Mutating a nanobody against a 2Fe-2S ferredoxin-type protein

The target was a 2Fe-2S ferredoxin-type domain-containing protein from Gammaproteobacteria.

Target sequence: MARIRINGGPWRKVMPGSSLLGLIKGRGGVPIHTSCGLGSCGSDIVLILSGMEHLSAPFPTELRTLAAEEAPANARLSCVTKLMDGDVEVEVPDYSLEQPAA

Starting nanobody binder, numbered sequentially along the chain: QVQLQESGGGLVQAGGSLRLSCAASERLPDLEANGWFRQGPGKEREFAAAIVRFLRMTYYADSVKGRFTISRDNDKNTVYLQMNSLKPDDTAVYYCAADKIAVYRLVYKEEVYDYWGQGTQVTVSS

Structure prediction before any mutation:
């Protein structure tokens, strides 16, 4: 059994092995944007608030992308990350509150 | 253990300005989120402002938006809250808070922050 919670919303039962990107963009999900300059997968960097151990292990390519973006230790690329089992809590950027880059 | 110390509070007339400082015992790049909360007389503590290291996003409560500005100075290891156009309703104890886990829009929630300062009093006279 696998469950996901997005942006503090309700827990949803999901199919084990589903990609985080698919769960975030799918029915009951939230908007996620693509933006030039955020690395190879654009705006699909999400923050894992709990349940990182239930996600597929990052490949070296993902780790390099996250490092290049100076991403936090709890960041993952949603397009290449799968929820294997258990519960995960994720947070997606709120693009309606965009802030200028420094 | 992250330790936070606020300073810069005091008495100020309505319409005035004040800058609060929050000195951190760890380097700011090691802190993913920094926030300011305030508690007025007889009220529950409420969110005022926050800044996230990743993407340099800033957030403000509606009651302070346009008047308060949060910033970080990594060289001085200090988070600031610039408060302009102060009103008597801004009278409160202001607390800085920090966390090592990155968040985006959940920065307004007190439970996100593991580390807290002792607070500094701001009093705005009419």
């Amino acid at each position: 059994m696998a469950r996901i919670r997005i942006n503090g919303g309700p827990w949803r039962k999901v199919m084990p092995g589903s990609s985080l990107l698919g769960l975030i963009k799918g029915r009951g999900g939230v908007p996620i944007h693509t933006s030039c300059g955020l690395g190879s997968c654009g705006s699909d960097i999400v923050l894992i608030l709990s349940g990182m151990e239930h996600l597929s292990a990052p490949f070296p390519t993902e780790l390099r992308t996250l490092a290049a973006e100076e991403a936090p230790a709890n960041a993952r690329l949603s397009c290449v990350t799968k929820l294997m089992d258990g519960d995960v809590e994720v947070e997606v950027p709120d693009y309606s509150l965009e802030q200028p880059a420094a | 253990q992250v330790q936070l110390q606020e300073s810069g509070g005091g008495l100020v007339q309505a319409g005035g300005s004040l800058r609060l400082s929050c000195a951190a015992s760890e380097r700011l790049p090691d802190l993913e989120a920094n926030g300011w909360f305030r508690q007025g007389p007889g009220k529950e503590r409420e969110f005022a402002a926050a800044i996230v290291r990743f993407l340099r996003m800033t957030y403000y409560a509606d009651s302070v938006k346009g008047r308060f500005t949060i910033s970080r100075d990594n060289d001085k290891n200090t988070v600031y809250l610039q408060m302009n156009s102060l009103k008597p309703d801004d009278t409160a104890v202001y607390y800085c808070a920090a966390d090592k886990i990155a968040v985006y829009r959940l920065v307004y929630k007190e439970e996100v922050y593991d580390y807290w300062g002792q607070g500094t009093q701001v009093t705005v006279s009419s």

All structures and outcomes here were computed, and none was checked by experiment.

1. Binding after Ile101→Asn, Tyr104→Thr and Lys109→Arg, all in CDR3, was predicted to be stronger, so this variant became the incumbent. Tyr104 had rested against target Leu47, Glu91, Val92 and Pro93. Threonine gave up that packing but kept the backbone hydrogen bond to target Glu91, adding a second bond to it and another to the target's Asp94 backbone. Asn101 settled closer to target Asn74, while Arg109 lay near the like-charged target Arg5. The new hydrogen bonds plausibly helped, though no mutation was tested alone.

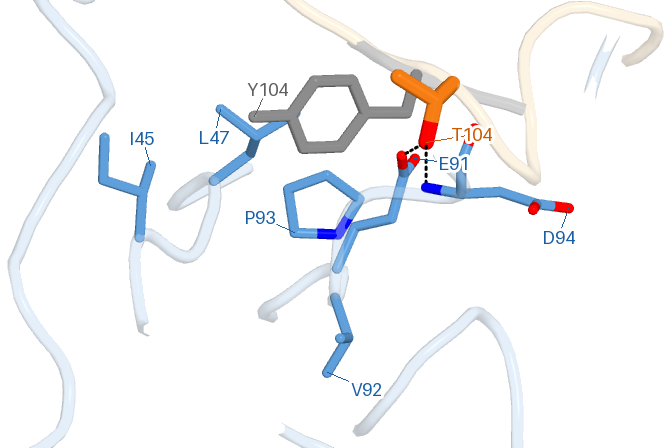
Tyr104→Thr near target Leu47, Glu91 and Asp94, with the old side chain gray, the new one orange and target residues blue. Throughout, dashed lines are the polar contacts of just the one model drawn; a bond that most other predictions lack is treated as absent in the text.

2. With Asn101→Ser and Arg109→Thr in CDR3, the binder's predicted affinity fell steeply, and the variant was dropped. Asn101 had leaned on target Asn74, which serine may have been too short to reach. Removing the like charge near target Arg5 did not compensate. The binder could not be placed reliably, so its new contacts were unknown.

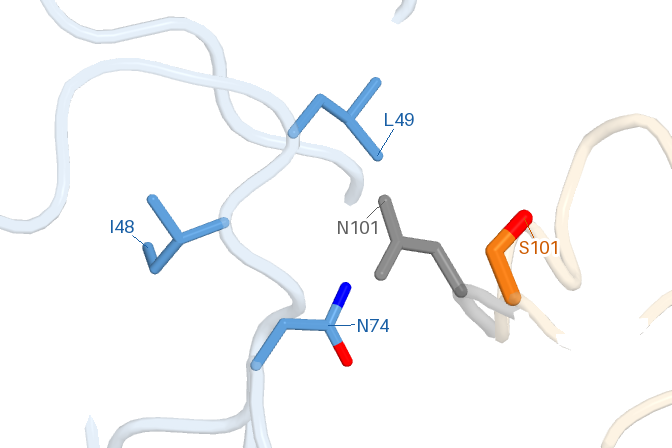
Asn101→Ser beside target Ile48, Leu49 and Asn74.

3. Modelled affinity following Val103→Thr and Thr104→Phe in CDR3 decreased sharply from the incumbent's. Val103 had only grazed target Leu47 and Glu91, whereas Thr104 had hydrogen-bonded to target Glu91 and Asp94. Phenylalanine lacks a hydroxyl for such bonds, but the starting design had accommodated tyrosine here, so bulk alone was an unlikely explanation. No dependable complex emerged to apportion blame.

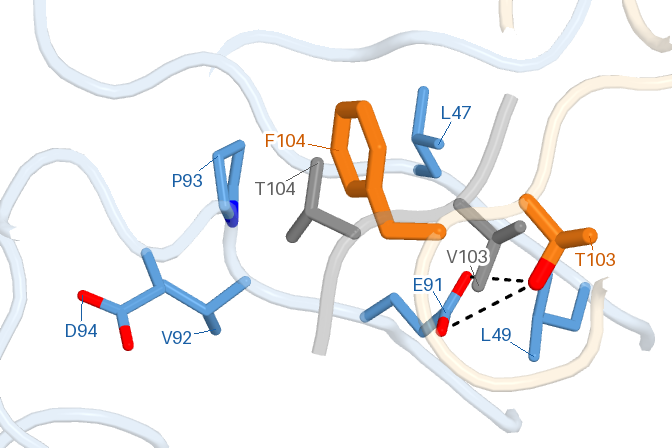
Val103→Thr and Thr104→Phe near target Leu47, Leu49 and Glu91.

4. Given Arg105→Thr alone, the binder was expected to bind far less readily. This CDR3 arginine had lain against target Asn7, Glu91 and Asp94, hydrogen-bonded to Glu91 and the Val92 backbone, and formed a salt bridge with Asp94. Threonine has neither the reach nor the charge to reproduce that network, which probably explained why the binder found no convincing position.

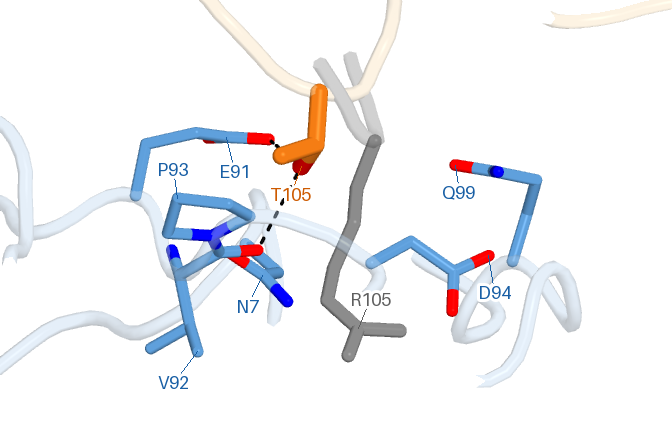
Arg105→Thr among target Asn7, Glu91, Val92 and Asp94.

5. Binding after Glu32→Gln in CDR1, with Thr104→Tyr and Arg105→Thr in CDR3, was computed to be much weaker. The incumbent's Glu32 had touched target Pro72, and its other two residues had gripped target Glu91 and Asp94. The variant's placement was uncertain. Since Arg105→Thr had been so damaging alone, little could be learned about its companions.

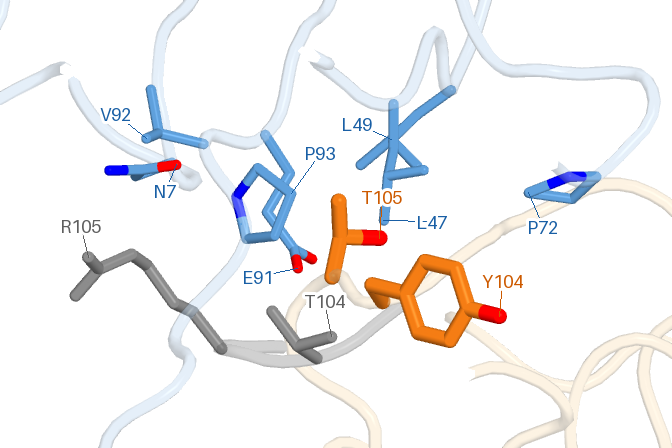
Thr104→Tyr and Arg105→Thr, overlaid on the earlier design's pose, near target Asn7, Leu47 and Glu91.

6. When the binder carried Phe54→Trp in CDR2, its predicted affinity rose, making this the incumbent. Phenylalanine had occupied a hydrophobic patch formed by target Ile45, Leu47, Ala71, Pro72 and Pro93. Tryptophan kept all of these but Ala71 and also reached target Tyr95. Its larger ring system probably covered the greasy surface more fully.

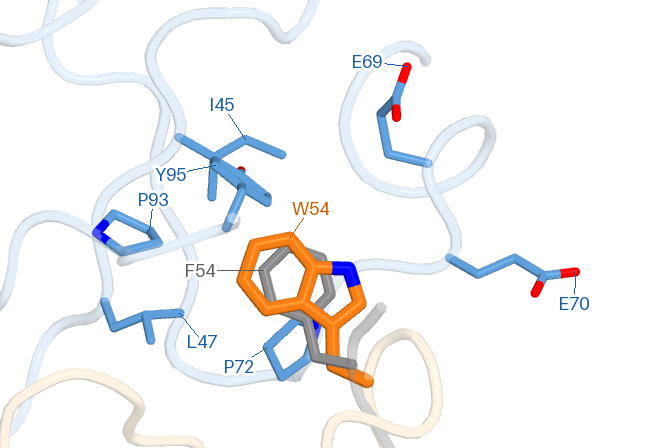
Phe54→Trp among target Ile45, Leu47, Pro72, Pro93 and Tyr95.

7. Computed affinity following Arg105→Thr, now in the Trp54 background, decreased greatly. Here the arginine had touched target Val30 as well as its earlier partners, and without it the binding geometry was again unresolved. Better packing in CDR2 apparently could not make up for this loss in CDR3.

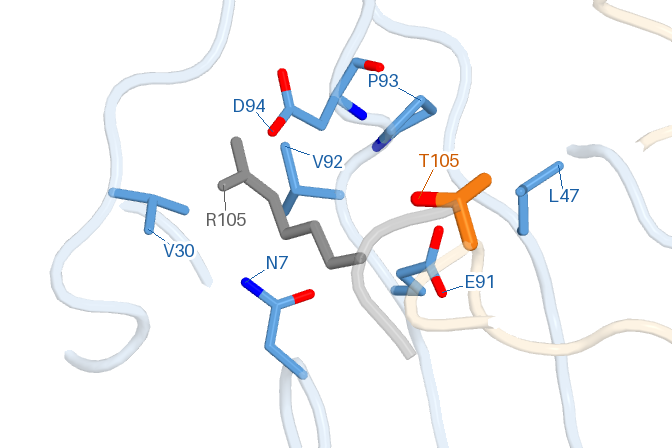
Arg105→Thr, superposed on the earlier design's pose, near target Asn7, Val30 and Asp94.

8. Bearing Arg105→Lys and Leu106→Ile in CDR3, the binder was predicted to engage the target much less readily, and no trustworthy arrangement was found. Lysine keeps the charge but lacks arginine's flat guanidinium group, which can donate several hydrogen bonds. Leu106 had contacted target Asn7 and Gly8 and bonded through its backbone to target Glu91, a fit that isoleucine's earlier branching might disturb. Either mutation could have been responsible.

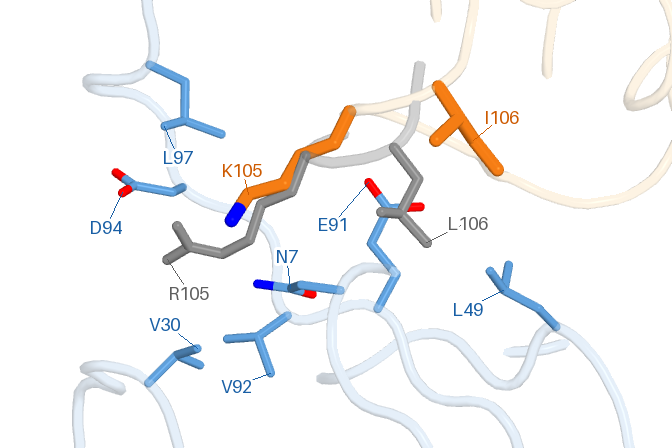
Arg105→Lys and Leu106→Ile near target Asn7, Glu91 and Asp94.

9. Binding after Thr104→Val and Arg105→Glu was modelled as far weaker. Valine resembles threonine in shape but lacks the hydroxyl that had hydrogen-bonded to the target. Glutamate reversed the charge at a position facing the acidic target residues Glu91 and Asp94. Repulsion was plausible, although the complex was too uncertain to show it.

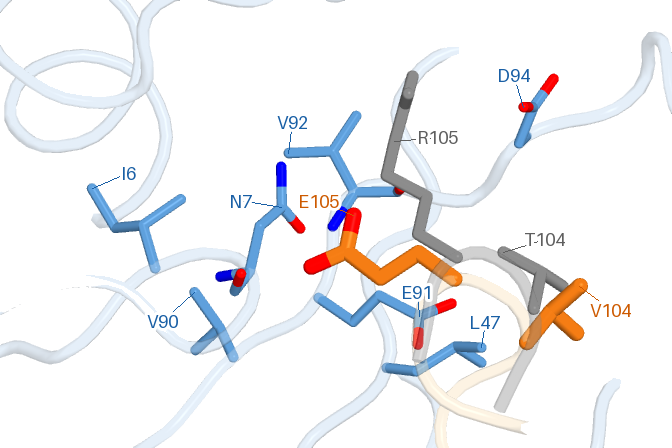
Thr104→Val and Arg105→Glu, laid onto the earlier design's pose, near target Asn7, Glu91 and Asp94.

10. With Arg56→Leu in CDR2 and Arg105→Trp in CDR3, expected affinity fell a long way, leaving no reliable binding mode. Binder Arg56 had held no lasting contact, so suspicion rested mainly on position 105. Tryptophan offered bulk, but neither a positive charge for target Asp94 nor arginine's flexible reach.

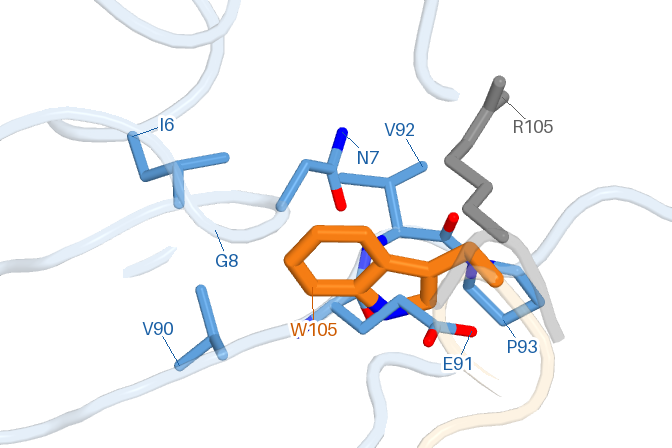
Arg105→Trp, set on the earlier design's pose, near target Asn7, Gly8 and Glu91.

11. Predicted affinity following Leu55→Arg and Thr58→Ile in CDR2 increased over the incumbent's, and both mutations were kept. Arg55 preserved leucine's contact with target Tyr95 and added a salt bridge to target Glu69. Position 58 remained peripheral, brushing target Leu97 instead of Glu98 and Gln99. The charge pair was the likelier contributor, though it was never isolated.

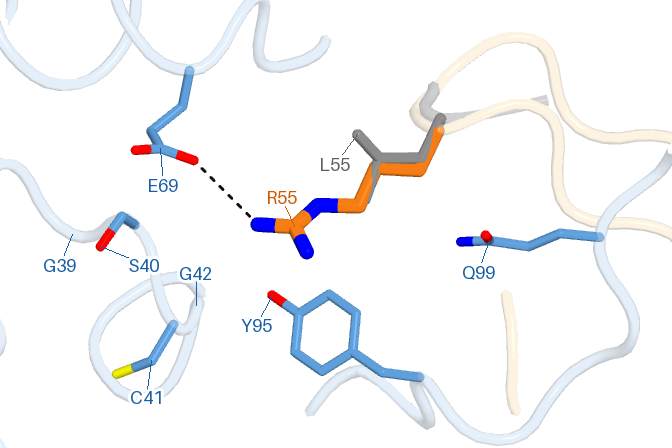
Leu55→Arg near target Glu69, Tyr95 and Gln99.

12. Given Val112→Glu in CDR3, the binder was computed to bind about as before, and the incumbent stayed. Valine had made no regular contact, and glutamate sat near the like-charged target Glu89. Meanwhile binder Arg109 formed a salt bridge with that same Glu89, and binder Val103 met target Leu49. These effects may have cancelled.

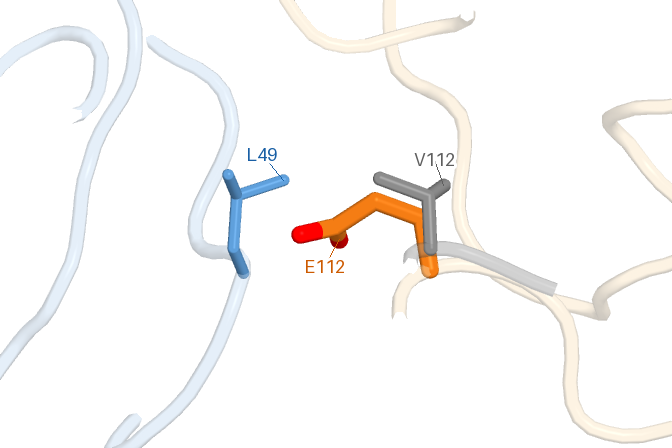
Val112→Glu beside target Leu49.

13. Binding after Arg105→Leu and Arg109→Ala was predicted to be much weaker. Leu105 kept the backbone bond to target Glu91 and lay against target Leu47 and Pro93, but lost arginine's contacts with target Asn7, Val92 and Asp94. Position 109 merely lost a glancing contact with target Gly8. Elsewhere, CDR2 gained hydrogen bonds while binder Glu32, Trp54 and Asn101 each lost packing. Hydrophobic contact seemed a poor substitute for arginine's polar network.

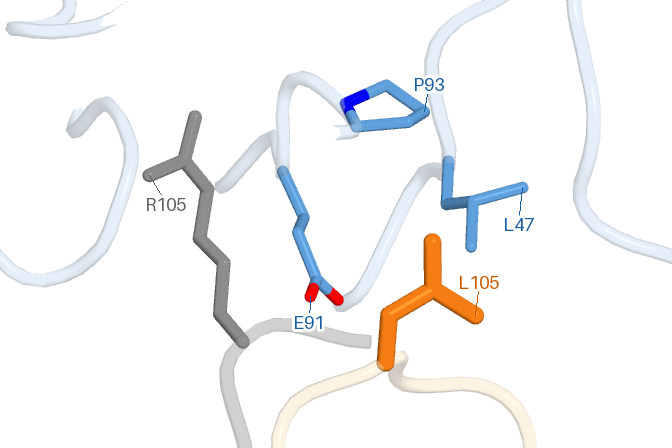
Arg105→Leu near target Leu47, Glu91 and Pro93, with the old binder laid onto the new pose.

14. When the binder carried Trp54→Met and Ile58→Glu in CDR2, its modelled affinity fell heavily. Flexible methionine probably covered less of the patch around target Ile45, Leu47 and Pro72 than tryptophan had, while glutamate put a charge where isoleucine had skimmed target Leu97. With the binder's position in doubt, neither explanation could be checked.

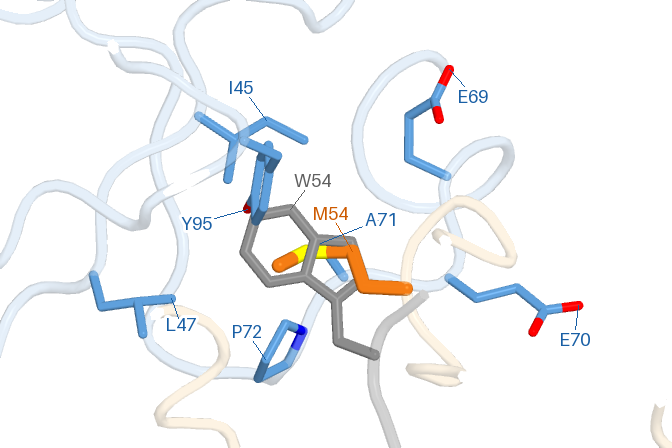
Trp54→Met among target Ile45, Leu47, Pro72 and Tyr95.

15. Computed affinity following Tyr59→Ser in CDR2 and Arg109→His in CDR3 increased, and this variant replaced the incumbent. Serine touched target Leu97 as tyrosine had, and histidine lost arginine's faint contact with target Gly8. Binder Val103 gained packing against target Leu49, and binder Arg105 a hydrogen bond to the target's Pro93 backbone. The mutated residues' own contacts did not explain the gain, which may have been indirect.

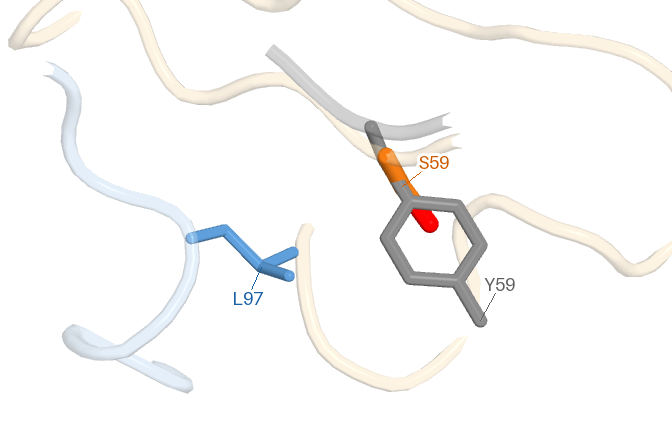
Tyr59→Ser beside target Leu97.

16. Bearing Ala33→Gln in CDR1, Ser59→Tyr in CDR2 and Val112→Glu in CDR3, the binder was expected to bind far less readily, and the variant was set aside. Gln33 stayed clear of the target, Glu112 just reached target Leu49, and Tyr59 lost serine's contact with target Leu97. Binder Arg56 and Ile58 also lost their backbone bonds to target Gln99 and Leu97. That unpairing probably outweighed new hydrogen bonds elsewhere and a restored salt bridge from binder Arg105 to target Asp94. Earlier incumbents had tolerated Tyr59, so it could not be blamed alone.

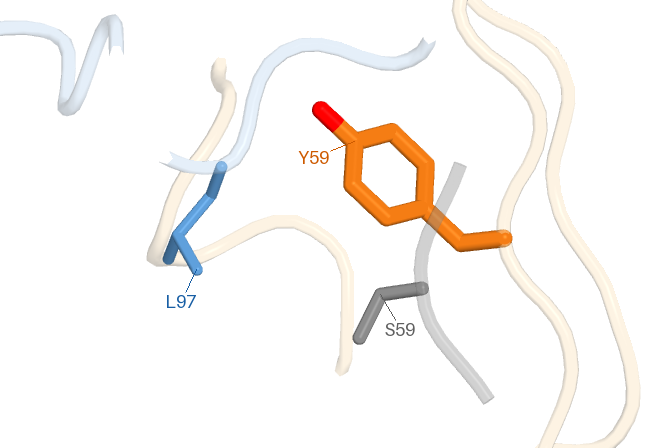
Ser59→Tyr beside target Leu97.

The best design was variant 15, which had a confidently modelled interface and was predicted to bind far better than the start. It carried Phe54→Trp, Leu55→Arg, Thr58→Ile, Tyr59→Ser, Ile101→Asn, Tyr104→Thr and Lys109→His.

Final sequence: QVQLQESGGGLVQAGGSLRLSCAASERLPDLEANGWFRQGPGKEREFAAAIVRWRRMISYADSVKGRFTISRDNDKNTVYLQMNSLKPDDTAVYYCAADKNAVTRLVYHEEVYDYWGQGTQVTVSS

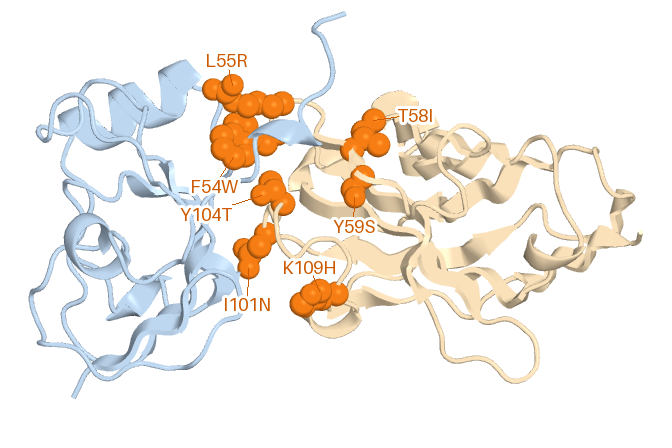
The whole final complex, with the target pale blue, the binder pale orange and side chains that differ from the start as orange spheres.

The predictions favored a binder that held this target mainly through two loops. In CDR3, the backbones of positions 104 to 106 bonded to target Glu91, with a small hydroxyl side chain at 104 and arginine at 105. Every variant lacking that arginine fared far worse. Its salt bridge was absent from the final design, suggesting that reach and hydrogen bonding mattered beyond charge. Binder Asn101, Ala102 and Val103 added contacts around target Leu47, Leu49 and Asn74.

In CDR2, the predictions favored a large aromatic at 54 over target Ile45, Leu47, Pro72, Pro93 and Tyr95. With less certainty, they favored a positive side chain at 55 facing target Glu69 and Glu98, and backbone pairing of positions 56 and 58 with target Gln99 and Leu97. They argued most clearly against replacing binder Arg105 and, from combined mutations only, against shrinking positions 54 or 101, removing the hydroxyl at 104 or placing an acid at 58.